# A minibinder for an FeS cluster biogenesis protein

Let's begin with a tyrosine. It sits on a loop of our target, an FeS cluster biogenesis domain-containing protein from Nitrospirota, and offers a binder both an aromatic ring to lean on and backbone to hydrogen-bond with. Every structure and binding effect we discuss is inferred by computation, not seen in an experiment.

Here is the target: MNTPDTTTPAPVVTLSESAVKEVKRLINVQGMTEGGLRLGVKGGGCSGLSYTINFDDKIGQYDAVYDIEGIKVIVDAKSAIYLQGTQLDFQKDLMGGQFKFVNPNANKTCGCGESFSA

And here is the starting minibinder: SNLLHMSKFARLLALRARRKVTEAFDNGENVSEARFFELFSKAYDEVVEDAKKSGDKDVLDLTPEEASKDAMAAHAAAKELWKEKLAEWKAKNQ

Backbone model:
Amino acid sequence: MNTPDTTTPAPVVTLSESAVKEVKRLINVQGMTEGGLRLGVKGGGCSGLSYTINFDDKIGQYDAVYDIEGIKVIVDAKSAIYLQGTQLDFQKDLMGGQFKFVNPNANKTCGCGESFSA
Amino acid sequence: SNLLHMSKFARLLALRARRKVTEAFDNGENVSEARFFELFSKAYDEVVEDAKKSGDKDVLDLTPEEASKDAMAAHAAAKELWKEKLAEWKAKNQ
């Protein structure tokens, strides 16, 4: 009998292959053995929405936790509204490397923030 | 969207967020999309904090999936009001 795991809903956000590689590299460099990649959204400040990217070892009240290619990915319920259907990408070229969120449903917001906490 | 068909968390959040939006426009503010998201986020945090202080299990016992769906419904309701109020604000200030 083929029983799908109903306790692991489809992730609200996806990671590109390059993003997976870079996240794993950073986890190794920072020595993270606990926690995961927290993806979120914040508003206010200067303008627009900003995406947030942090490594976090805490799971909050309504956090969804996904296993994406061996990476624990954490998304709070509020941020899920804005992350639905997006992909975290990492663009590495001769000019440098940078995480970016790609929204295939057109540019819904002007703000775009990709940051790592060390 | 119709608040009577929402779960408790969605309704509390929609009402709180809609109130914040209305108050901002009543004070003469040009509420940008970014400011709307800030007001919605504050409403969200307040509803969750209130539930924790009161021990409201109808809110506290939600799964992350249920909370996300409720937040989406509340966000849609608040955004609908925001768009209406913004149009009224622009008509008054043009």

That tyrosine is the target's Tyr62. The binder surrounds it with Val48, Pro64 and Ala67 and hydrogen-bonds to it through the backbone of Val59. Nearby, the binder's second and fourth helices meet a target helix bearing Ala77, Lys78, Ala80, Ile81 and Tyr82.

Each variant carries one mutation in the binder and is compared with the template, our best design so far.

## Pro64→Leu

With Pro64→Leu, the model finds the design less likely to bind. The proline, early in helix 4, rests against the target's Tyr62 and Asp63. With leucine there is no reliable bound arrangement to inspect. Proline's compact ring may both fit this spot and help start the helix, so we keep it.

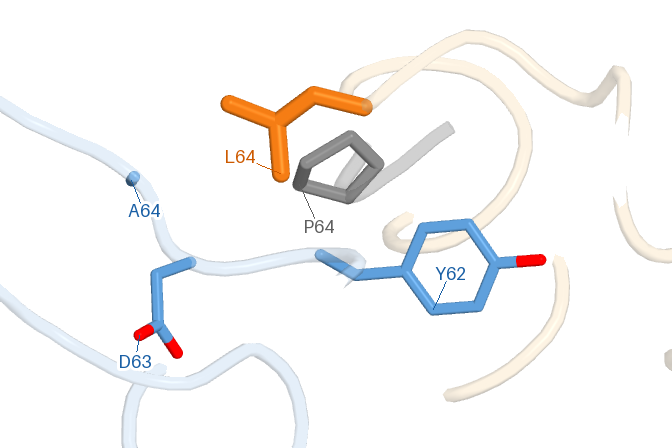
Pro64→Leu beside the target's Tyr62, Asp63 and Ala64, with the old side chain in gray, the new one in orange and target residues in blue. Dashes in these pictures mark polar contacts in a single prediction; a bond that most other predictions lack is treated as absent in the text.

## Lys69→Ala

Lys69→Ala leaves the predicted chance of binding about where it was. Neither side chain at this helix 4 position keeps contact with the target. Elsewhere, the binder's Glu33 picks up packing and a hydrogen bond with the target's Ala118, to no evident benefit. Lysine stays.

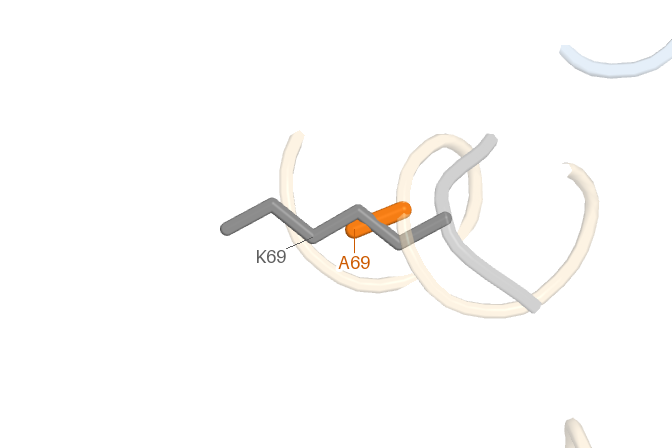
Lys69→Ala, with no target residue close enough to draw.

## Val59→Tyr

Val59→Tyr is about as likely to bind as the template, by the model. This helix 3 residue reaches the target's Tyr62 through its backbone, and tyrosine makes the same hydrogen bond. The ring adds no contact, and we retain valine.

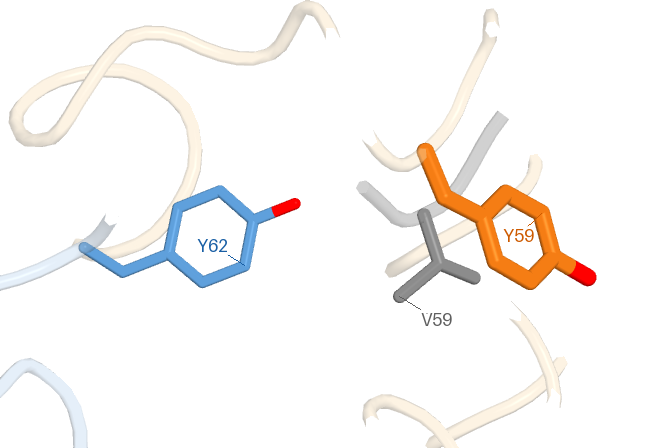
Val59→Tyr near the target's Tyr62.

## Phe9→Met

The prediction hardly moves for Phe9→Met. Position 9, in helix 1, has no lasting contact with the target before or after, which probably explains why one hydrophobic residue can stand in for another. The template is unchanged.

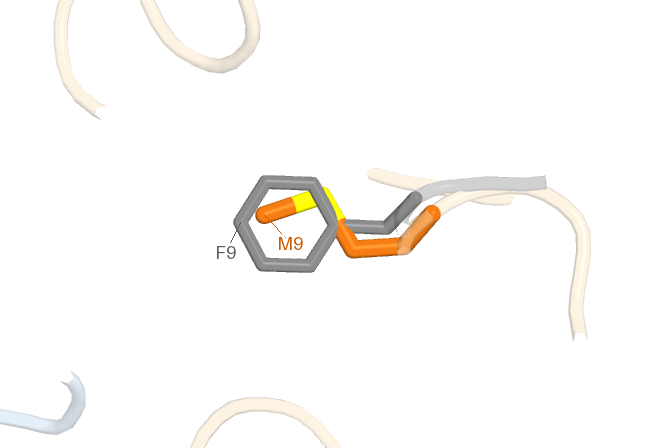
Phe9→Met, with no target residue in close range.

## Ser68→Ile

Ser68→Ile makes the design far more likely to bind, according to the model. Serine, on helix 4, touches the target's Ala77, while isoleucine reaches both Ala77 and Ala80. Those small alanines leave a nonpolar surface open, and a branched hydrocarbon plausibly covers it better than a short hydroxyl side chain can.

The binder's Glu33 also gains hydrogen bonds to the target's Ser117 and the backbone of Ala118, so the effect may not be entirely local. This variant becomes our template.

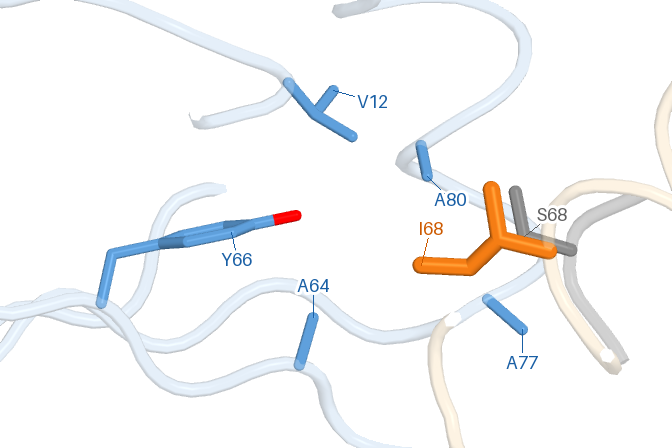
Ser68→Ile among the target's Val12, Ala64, Tyr66, Ala77 and Ala80.

## Glu65→His

For Glu65→His, the computed likelihood of binding is essentially level. Glutamate, on helix 4, lies against the target's Pro9, and histidine extends that contact to Ala64 and Tyr66. Notice that touching more of the target need not improve a design. We stay with glutamate.

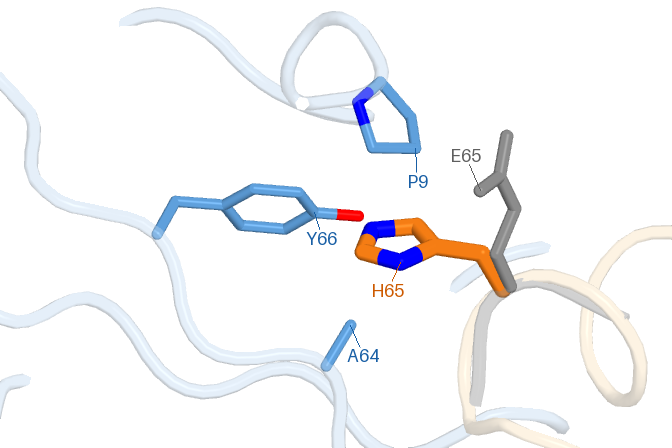
Glu65→His with the target's Pro9, Ala64 and Tyr66.

## Lys79→Pro

The model judges Lys79→Pro less likely to bind. Lysine only grazes the target's Ala118. Proline gives up that touch, and the hydrogen bond from the binder's Glu33 to the target's Ser117 disappears too. The likelier cause is strain in helix 4, since proline lacks the backbone NH that a helix needs. The mutation is dropped.

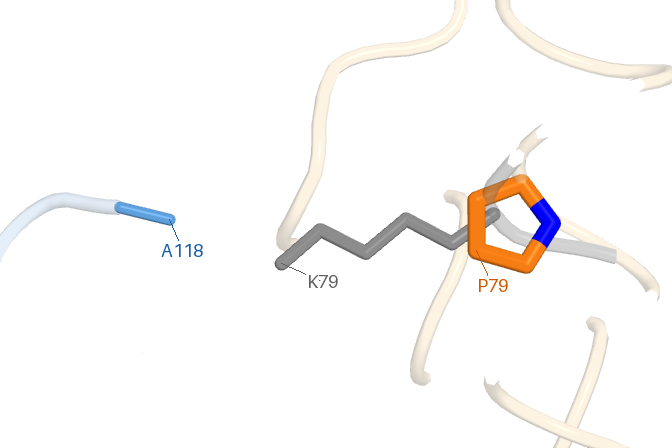
Lys79→Pro near the target's Ala118.

## Tyr44→Asp

Tyr44→Asp is much less likely to bind, by the model. In the template, this helix 2 tyrosine lies across the target's Ala77 and Lys78. Aspartate keeps only the Lys78 contact, and the binder's Glu33 again loses the target's Ser117.

You might expect an acid to suit a neighboring lysine, but no salt bridge appears at position 44. We have probably exchanged a broad packing surface for a charge that is costly to bury. Tyrosine remains.

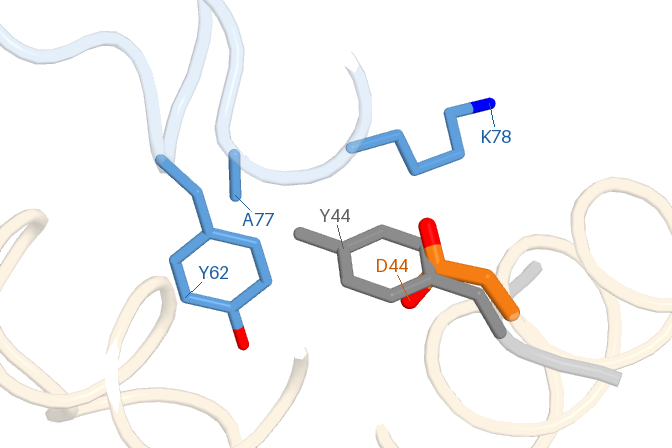
Tyr44→Asp facing the target's Tyr62, Ala77 and Lys78.

## Thr63→Trp

Binding becomes less likely in the model with Thr63→Trp. Threonine, in the loop leading into helix 4, just brushes the target's Tyr62, whereas tryptophan finds no steady partner. So small a contact change explains little, though the bulky ring may disturb the turn. We keep threonine.

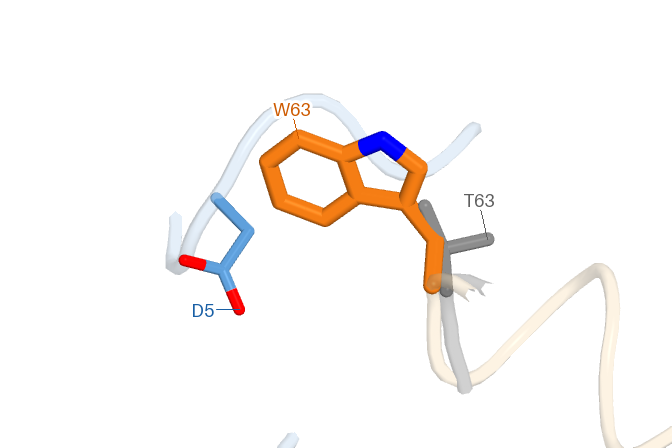
Thr63→Trp with the target's Asp5.

## Leu60→Tyr

Leu60→Tyr lowers the modelled likelihood of binding. Leucine, in helix 3, makes a backbone hydrogen bond to the target's Gln61. Tyrosine preserves it, adds another to the target's Tyr62, and packs against Gln61. These contacts don't account for the decline, and leucine stays.

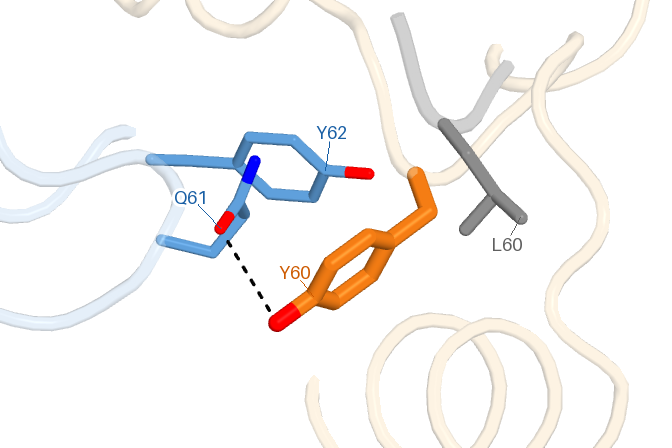
Leu60→Tyr beside the target's Gln61 and Tyr62.

## Thr63→Ser

Thr63→Ser makes no real difference to the prediction. Serine skims the target's Tyr62 as threonine does. Given the tryptophan result, this loop seems to prefer a small polar residue, perhaps to cap the helix that follows. The binder's Glu33 loses its hydrogen bond to the target's Ser117, apparently at no cost. We carry on with threonine.

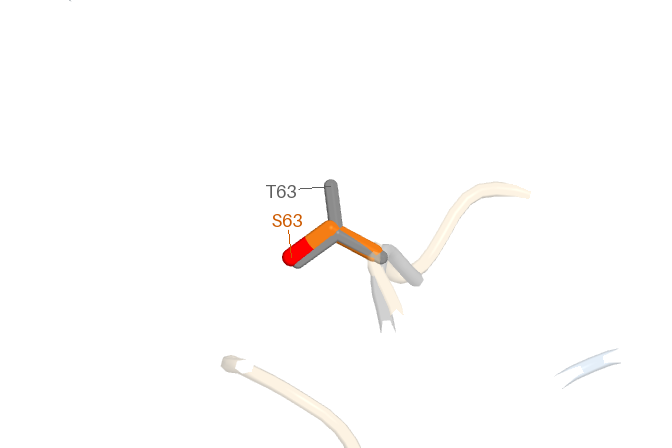
Thr63→Ser, with no target residue near enough to show.

## Glu38→Asp

By the model, Glu38→Asp is neither more nor less likely to bind. The mutation shortens a helix 2 side chain while preserving its charge, and neither acid engages the target consistently. The template stands.

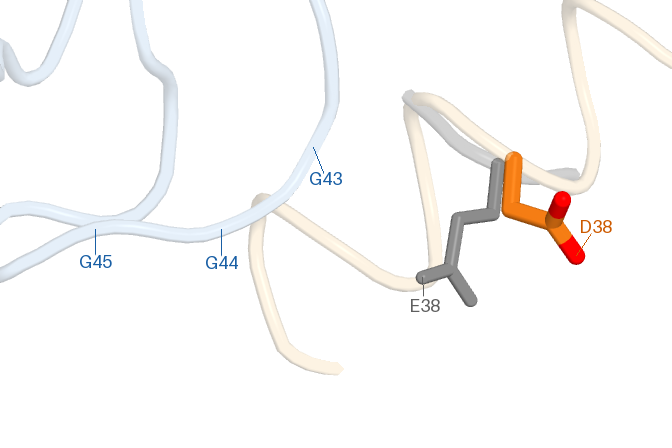
Glu38→Asp near the target's Gly43, Gly44 and Gly45.

## Arg35→Glu

Arg35→Glu reverses a charge on helix 2, and the computed prospects for binding stay much the same. Neither residue holds a target contact. The binder's Phe37 gains a touch on the target's Gly43, while Glu33 again lets go of the target's Ser117, suggesting that this hydrogen bond is dispensable. Arginine is retained.

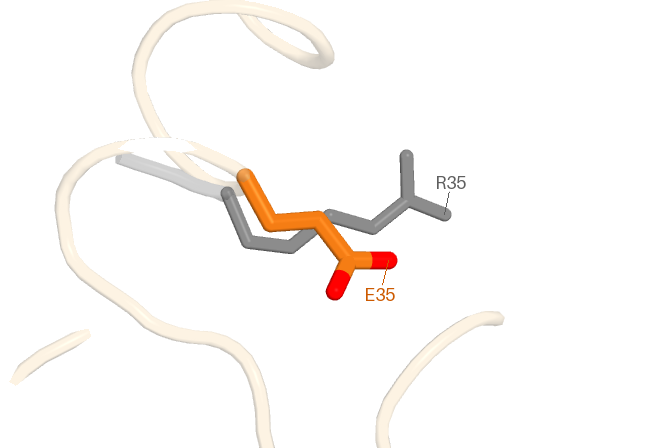
Arg35→Glu, with no target residue within close view.

## Tyr44→Phe

The model rates Tyr44→Phe more likely to bind. Phenylalanine keeps the packing on the target's Ala77 and Lys78 and now meets Tyr62 as well. Removing the hydroxyl may let the ring settle between the target's loop and helix without burying a polar group. Together with the aspartate result, this points to a place that favors a nonpolar ring. We adopt this variant as the template.

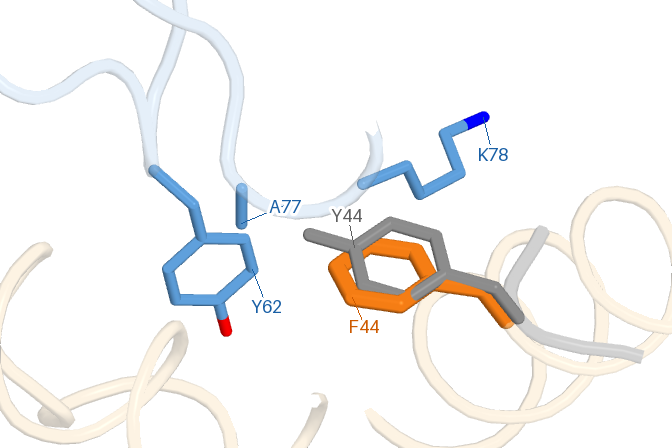
Tyr44→Phe against the target's Tyr62, Ala77 and Lys78.

## His75→Ser

His75→Ser comes out about equally likely to bind in the model. Histidine, on helix 4, packs against the target's Ile81 and Tyr82 and hydrogen-bonds to the latter. Serine keeps only Ile81.

Meanwhile, the binder's Phe37 trades the target's Lys42 for Lys78, and the binder's Met72 reaches the target's Ala80. These shifts may compensate, or the hydrogen bond may simply be worth little. Histidine stays.

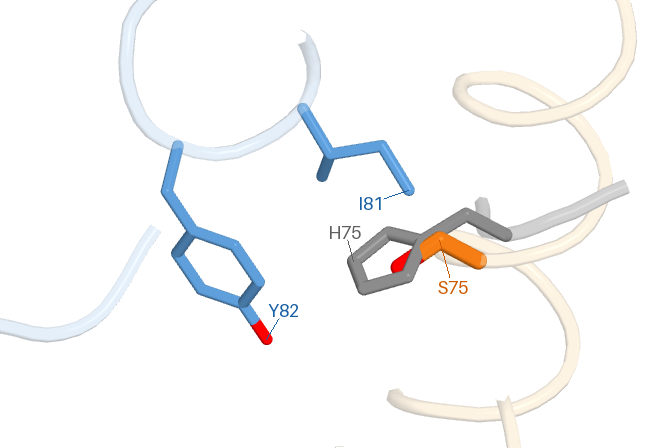
His75→Ser beside the target's Ile81 and Tyr82.

## Lys79→His

With Lys79→His, predicted binding holds steady. Both residues make only glancing contact with the target's Ala118. That fits the idea that proline's trouble here comes from its backbone, since lysine itself is replaceable. The template is unaltered.

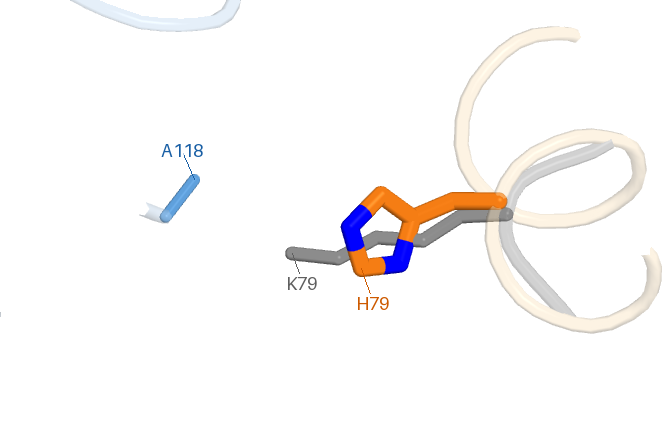
Lys79→His near the target's Ala118.

## The design with Ser68→Ile/Tyr44→Phe

Our best design carries Ser68→Ile/Tyr44→Phe. By the model, it is far more likely to bind than the starting minibinder, and its interface is predicted with confidence.

Its sequence is: SNLLHMSKFARLLALRARRKVTEAFDNGENVSEARFFELFSKAFDEVVEDAKKSGDKDVLDLTPEEAIKDAMAAHAAAKELWKEKLAEWKAKNQ

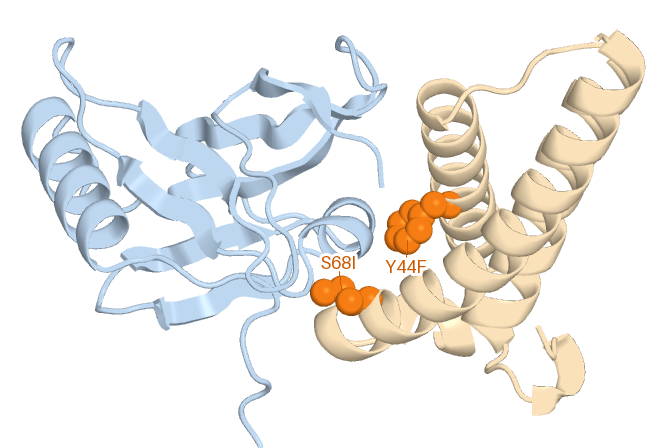
The final complex, with the target in pale blue, the binder in pale orange and the side chains changed by Ser68→Ile/Tyr44→Phe as orange spheres.

So what does this target want? The predictions favor nonpolar cover for its Tyr62 loop and the neighboring helix. On the binder, that means a branched hydrophobic residue at position 68 over the target's Ala77 and Ala80, and a phenylalanine at 44 spanning the target's Tyr62, Ala77 and Lys78. They also favor keeping the binder's Pro64, with a small polar residue at 63 and leucine at 60, where the backbone bonds to the target's Gln61.

The binder's Phe37, Phe40 and Met72 add hydrophobic packing around the target's Ile81 and Tyr82, and the binder's Asp45 forms a salt bridge with the target's Lys78. These positions are never mutated here, so their importance is inferred from the structure alone.

The predictions argue against an acid at binder position 44, bulky aromatics at 60 or 63, and a proline within helix 4 at 79. They give little reward for extra contacts at the rim, and much more for a well-fitted nonpolar side chain at the center of the site.